Mutating a minibinder against an Acidobacteriota ACT domain-containing protein

A methionine, with its flexible, sulfur-containing side chain, stood out on a helix of the binding site, which also took in a neighbouring beta strand and residues near the C-terminus. The target was an ACT domain-containing protein from unclassified Acidobacteriota, possibly just one domain of it, and the binder was a 67-residue minibinder. All structures and outcomes here were computed, not measured by experiment.

Target sequence: MTTIASTTGLIVEYHNIPGALMRVLNCFTRRGLVIDAVQCGPAGQRHRARVVVEAQPITIEQTVRELESTVGVDSVSPMGPAEAAQLVRNVLP

Starting binder: MKKIKYMSVTINIKDLETGKRTTIKRKFKPDVSRDEIYQLVFKFLEKLEKNKEFSVRITLEEEELLN

Folding the sequences together gives this model.
Amino acid sequence: MTTIASTTGLIVEYHNIPGALMRVLNCFTRRGLVIDAVQCGPAGQRHRARVVVEAQPITIEQTVRELESTVGVDSVSPMGPAEAAQLVRNVLP
Amino acid sequence: MKKIKYMSVTINIKDLETGKRTTIKRKFKPDVSRDEIYQLVFKFLEKLEKNKEFSVRITLEEEELLN
Repeated sequence: MTTIASTTGLIVEYHNIPGALMRVLNCFTRRGLVIDAVQCGPAGQRHRARVVVEAQPITIEQTVRELESTVGVDSVSPMGPAEAAQLVRNVLP
Repeated sequence: MKKIKYMSVTINIKDLETGKRTTIKRKFKPDVSRDEIYQLVFKFLEKLEKNKEFSVRITLEEEELLN
């Protein structure tokens, strides 16, 4: 395999209910994905998590389907590559 | 001198309102799984997100400690 896993960002909007963030993040870690960065908190009437991971496209597709069926999650959408890179850069020590 | 293996988690947090950076390290016995460690970290993040927007990086490493 010569393919380098791509940095992929996802934007997950979810309701502020107990366990929602944990369930969202578990969708990634359950598959063994390393979370490069998370930006999360209130976003209007809902909460939003911007999650950046490194994964193959098929794994991202599977993760999105799982997220979309997760209790409390309203939507999952892609993050632009520049936004994903900026998010990772912002949390570097 | 005795070497003890353990899992270490490092949490780098940036408060997006103030720009303040915080680093938290915690050590776990080797019999604590990565999944258990993630659950504890995520529970902490849930408490943190109630009142603020933040960015975080989580790093898990196996380390040795001289005792």

Each design was made from, and compared with, the best binder up to that point, called the parent.

1. The sequence containing N12L was predicted to bind the target more tightly. On the binder's first strand, Asn12 had only grazed target Val91 and Pro93, whereas leucine settled against Pro93. A nonpolar side chain probably suited this greasy end of the target better than an amide did. This design became the parent.

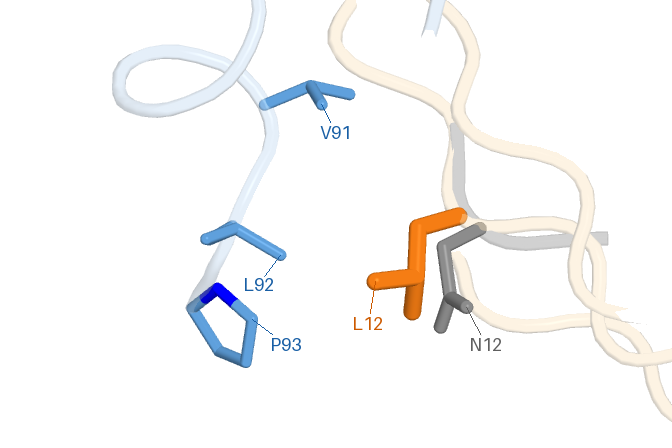
N12L beside target Val91, Leu92 and Pro93, with the old side chain in gray, the new one in orange and target residues in blue. Each close-up shows one of several predicted models, with close polar atoms joined by dashes; only those that persist from model to model count as bonds in the text.

2. The variant with Q39D and K43Q was expected to be less able to bind. In the binder's helix, Gln39 had hydrogen-bonded to target Asn26, while the shorter aspartate only brushed target Met22, as position 43 did before and after. The binder shifted, and its Arg21, Phe42 and Glu46 lost contacts. The altered charge may have mattered more than the missing Asn26 bond, but the mutations were not separated. Neither was kept.

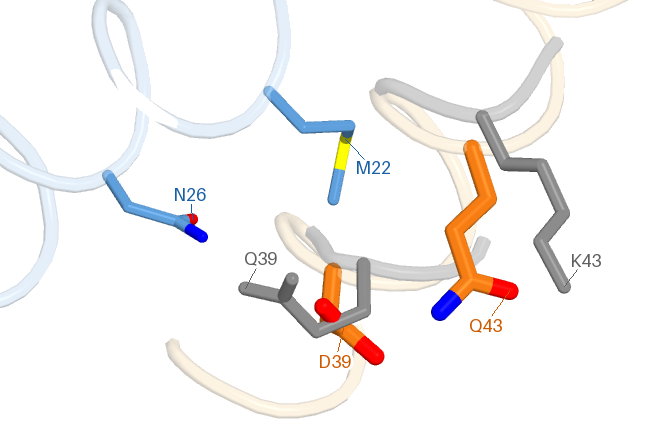
Q39D and K43Q with target Met22 and Asn26.

3. With E46W, the complex was predicted to form less readily. Glu46, in the binder's helix, had hydrogen-bonded to the backbone of target Gly19 and Ala20 and rested against Gly19 and Met22. Tryptophan lay against target Leu21 and Met22 without those bonds, and binder Val56 lost its packing against target Val38. A carboxylate plausibly suited the start of this target helix, where backbone NH groups tend to be exposed, better than a bulky ring. The parent stayed.

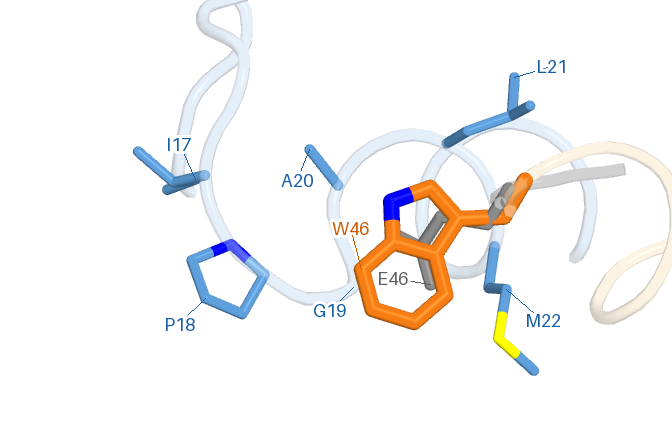
E46W with the target stretch from Ile17 to Met22.

4. Predicted binding with F42L and E53D worsened sharply. Phe42, in the binder's helix, had nestled among target Met22, Leu25, Asn26 and Thr29, and Glu53, on its third strand, had touched target Gly41. The mutant could not be placed reliably on the target and was discarded. Leucine may have been too small to replace the ring, although E53D could have contributed too.

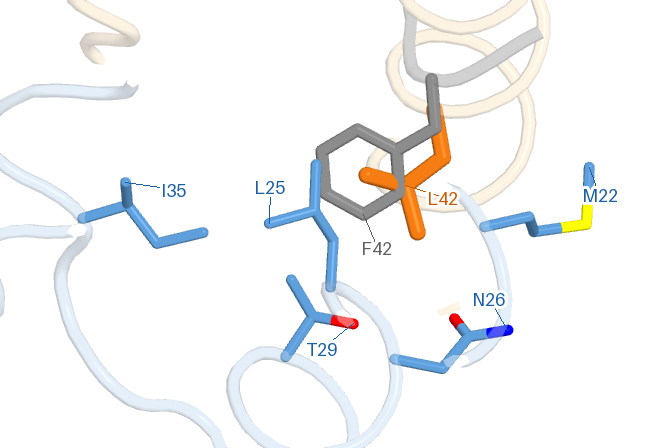
F42L with target Met22, Leu25, Asn26, Thr29 and Ile35.

5. The sequence containing E46H was modelled as binding more loosely. Histidine merely skimmed target Gly19, Leu21 and Met22, giving up glutamate's hydrogen bonds to the target backbone. Binder Glu49 also lost its packing against target His47, and binder Val56 against target Val38. As with tryptophan, a ring seemed a poor substitute for the flexible acid, and Glu46 was retained.

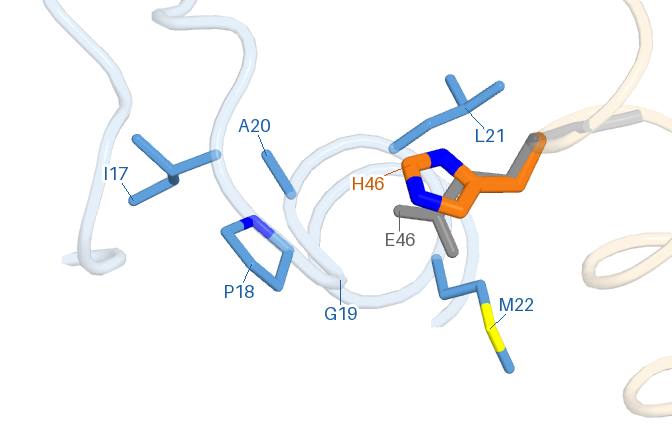
E46H with target residues Ile17 through Met22.

6. The F54A variant was predicted to be better able to bind. On the binder's third strand, alanine preserved the backbone hydrogen bond with target Cys40 but gave up the ring's packing there. Binder Tyr38 gained packing and a hydrogen bond with target Ile35, and binder Leu16 moved from target Gln39 to Pro42, while contacts with target Asn26 and Asn90 were lost. Removing bulk may have let the binder seat itself more comfortably. F54A was carried forward.

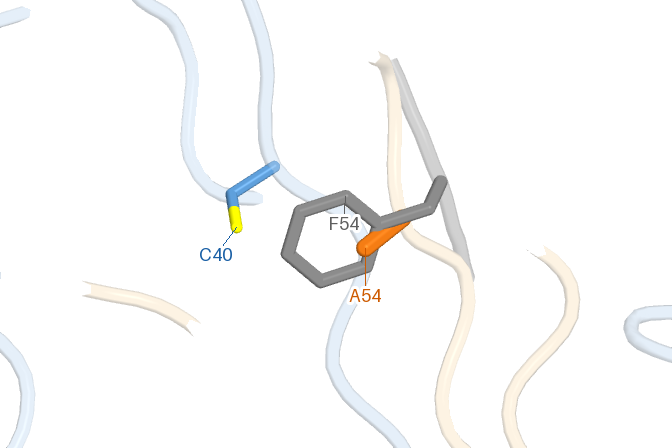
F54A next to target Cys40.

7. With K43I, the complex was expected to form about as readily. Lysine and isoleucine both made only glancing contact with target Met22, suggesting that this helix position lay too far out for a hydrophobic side chain to help. The parent kept Lys43.

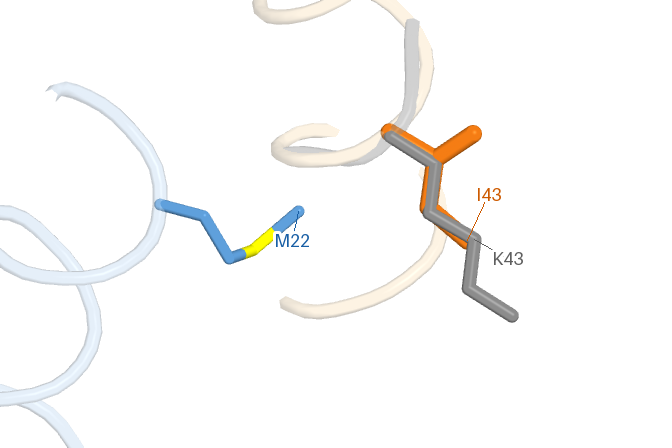
K43I next to target Met22.

8. Computed binding with R34D worsened. Arg34, in the binder's helix, had lightly touched target Val34, and aspartate found no lasting partner. Contacts also rearranged around target Gly19 and Met22. These small changes did not clearly explain the result, though the reversed charge may have been unwelcome near target Asp36. The mutation was dropped.

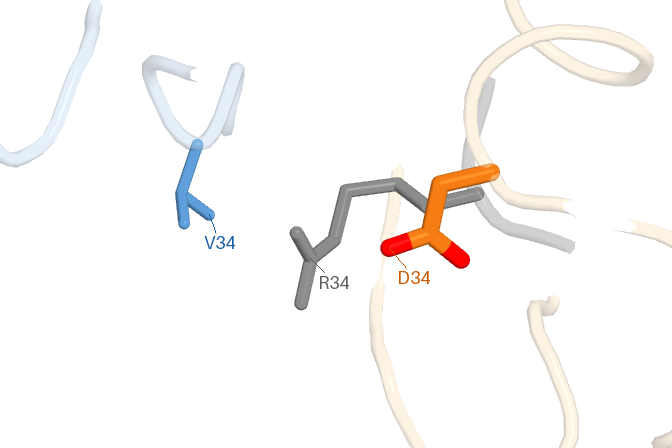
R34D next to target Val34.

9. The sequence containing L45Q was predicted to bind far more loosely. Leu45 had reached from the binder's helix to pack against target Cys40, and with glutamine no dependable bound arrangement emerged. The likely cause was a polar amide in a nonpolar part of the interface, where it would shed water without finding replacement hydrogen bonds. Leu45 stayed.

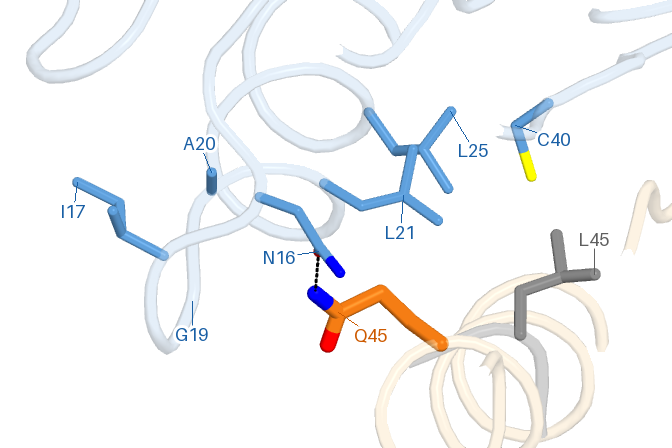
L45Q with target residues including Leu21, Leu25 and Cys40.

10. The K43R variant was expected to be about as able to bind as the parent. Arginine preserved the positive charge and, like lysine and isoleucine, only brushed target Met22. That fitted a tolerant position on the rim of the interface, and the mutation was not adopted.

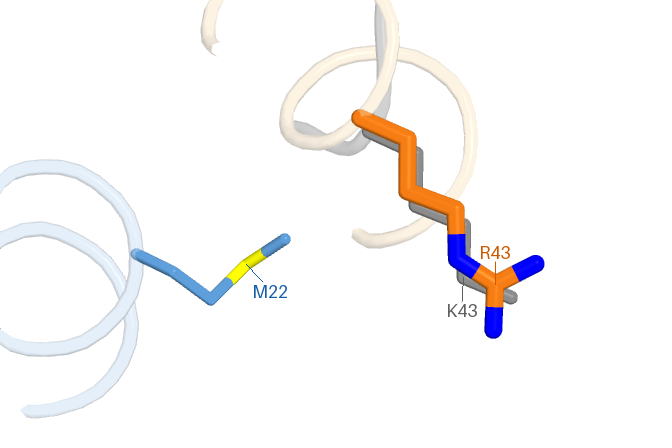
K43R beside target Met22.

11. With K50F and S55A, the complex was predicted to form less readily. In a binder loop, Lys50 had hardly engaged the target, whereas phenylalanine packed against target Leu21 and Cys40 and made a backbone hydrogen bond to His47. On the third strand, alanine lost Ser55's hydrogen bond to target Gln39 and its close packing with Val91. Among other rearrangements, binder Tyr38 let go of target Ile35. The losses may have outweighed the new packing, but neither mutation could be blamed alone. Both were dropped.

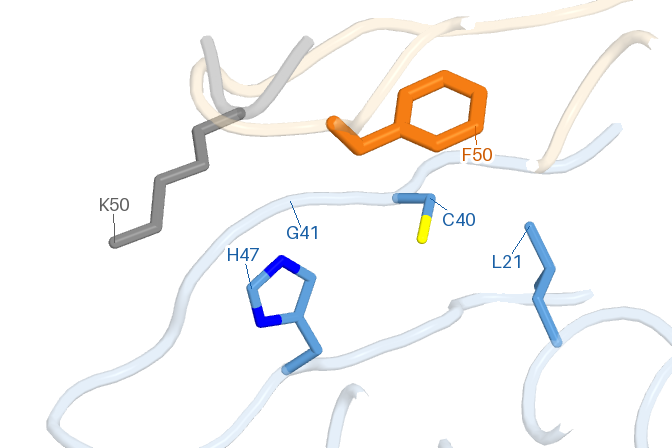
K50F with target Leu21, Cys40, Gly41 and His47, the old binder overlaid on the new pose.

12. Predicted binding with Q39P held roughly steady. Proline lost the hydrogen bond to target Asn26 and made no consistent contact of its own. Meanwhile, binder Arg34 gained a hydrogen bond to the backbone of target Ile35, and binder Ser55 packed against target Gln39. The Asn26 bond thus appeared dispensable or replaceable, making its loss alone an unlikely explanation for design 2. The parent was unchanged.

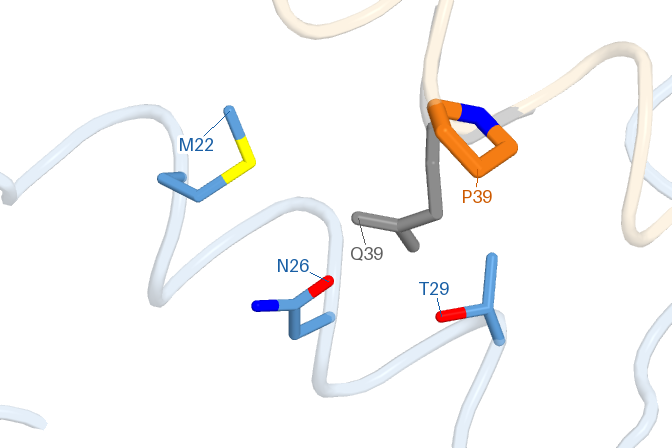
Q39P with target Met22, Asn26 and Thr29.

13. The sequence containing R57M and I58F was computed to bind more tightly. Both positions lay on the binder's third strand. Where Arg57 had made only light contacts, methionine packed against target Val88, Val91 and Leu92. Phe58 kept the backbone hydrogen bond with target Asp36 and added packing against Ile35. Better coverage of nonpolar surface probably explained the gain, though this design alone could not apportion it. Both mutations passed into the parent.

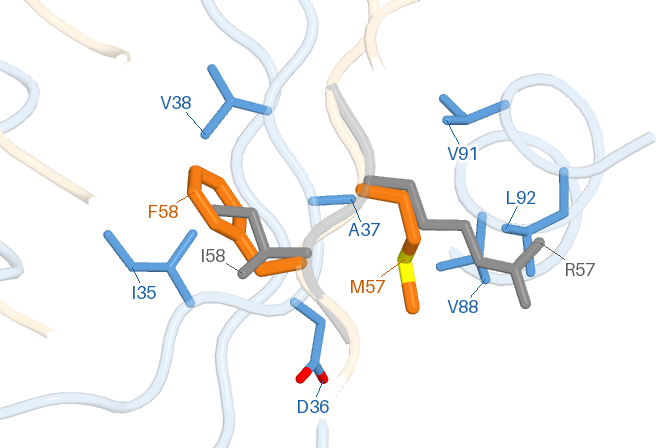
R57M and I58F with target Ile35 through Val38, plus Val88, Val91 and Leu92.

14. The variant with E46R and F58R was predicted to be far less able to bind. Binder Arg46 only grazed target Met22, against which glutamate had packed. Binder Arg58 kept the strand pairing, hydrogen-bonded to the backbone of target Ile35 and formed salt bridges with target Asp36 and Glu54, but the ring's packing against Ile35 disappeared. Binder Tyr38 and Gln39 also lost their previous hydrogen bonds. The new polar contacts apparently could not repay the losses, and since other replacements of Glu46 had already fared badly, F58R was not necessarily responsible. Neither was kept.

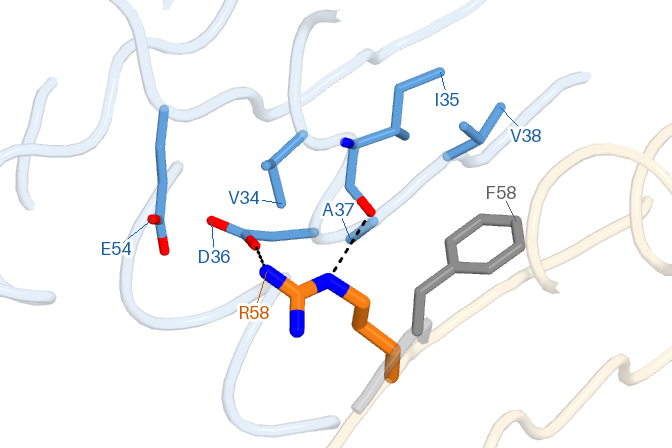
F58R with target Val34 through Val38 and Glu54.

15. With M57R, the complex was expected to form about as readily. The restored arginine packed against target Val91 and Leu92, presumably through its long aliphatic stem, though not against Val88. Because this reversion left Phe58 in place, it pointed to I58F as the main source of the gain in design 13. The parent retained Met57.

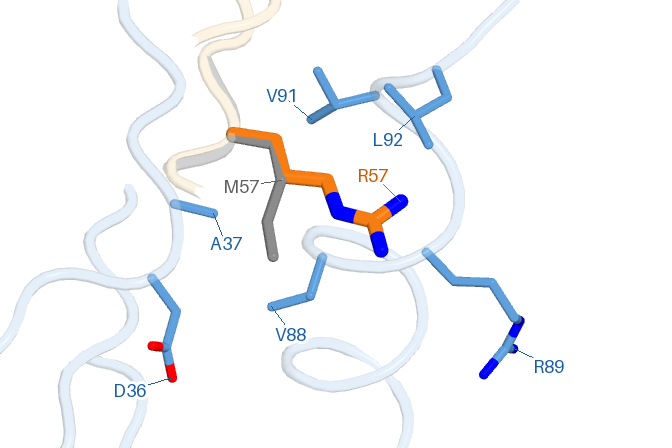
M57R with target residues including Asp36, Val88, Val91 and Leu92.

16. Modelled binding with K25R and S55D worsened greatly. Position 25, on the binder's second strand, had no persistent target contact with either side chain. Asp55 lost serine's hydrogen bond and packing with target Gln39. The binder moved, and target Cys40 lost both its backbone bond with binder Ala54 and its contact with binder Leu45. A larger, charged residue at 55 probably disturbed the strand pairing, although S55D was not tested alone. Both mutations were discarded.

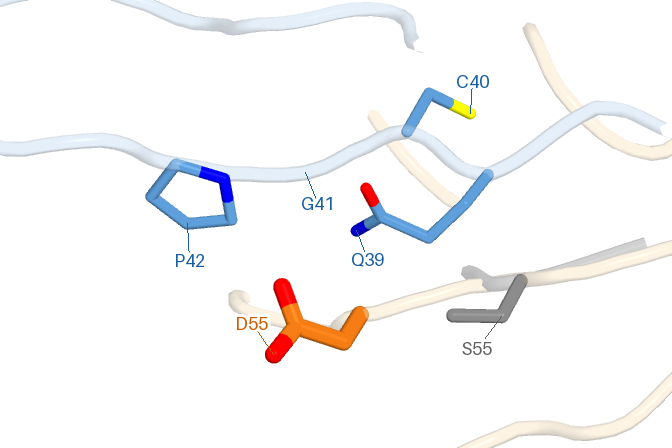
S55D with target Gln39 through Pro42, the old binder overlaid on the new pose.

The best binder overall was design 13, carrying N12L, F54A, R57M and I58F. It was predicted to bind far better than the starting sequence, and its interface was modelled with confidence.

Final binder: MKKIKYMSVTILIKDLETGKRTTIKRKFKPDVSRDEIYQLVFKFLEKLEKNKEASVMFTLEEEELLN

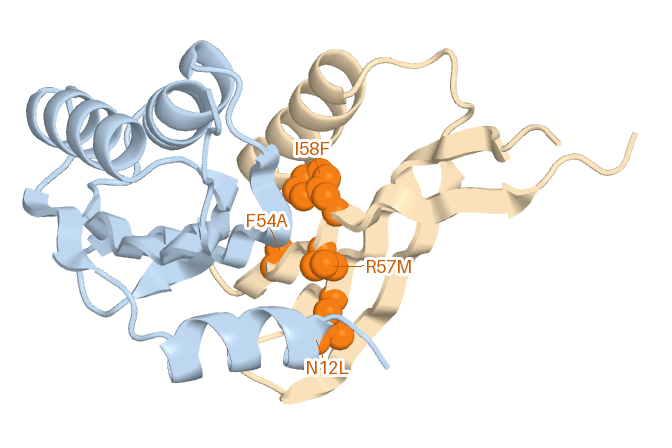
The whole final complex, with the target in pale blue, the binder in pale orange and side chains that differ from the start as orange spheres.

For this target, the predictions favored a binder strand paired with the target's strand, through backbone bonds from binder positions 54, 56 and 58 to target Cys40, Val38 and Asp36. Along that strand they preferred alanine to phenylalanine at 54, a small hydrogen-bonding serine at 55 facing target Gln39, and an aromatic ring at 58 over target Ile35. Methionine or arginine served at 57 against target Val91 and Leu92, and leucine was preferred to asparagine at 12, near the target's C-terminus.

On the binder's helix, they favored Phe42 against target Met22, Leu25, Thr29 and Ile35, nonpolar Leu45 against Cys40, and glutamate at 46 beside Met22. Binder Tyr38 also contacted target Thr29 and Ile35 but was never varied, while position 43 accepted isoleucine or arginine and 39 accepted proline. The predictions argued against a polar amide at 45, rings at 46 and aspartate at 34. With less certainty, because those mutations came in pairs, they also argued against shrinking Phe42, placing aspartate at 39 or 55, and trading the ring at 58 for salt bridges.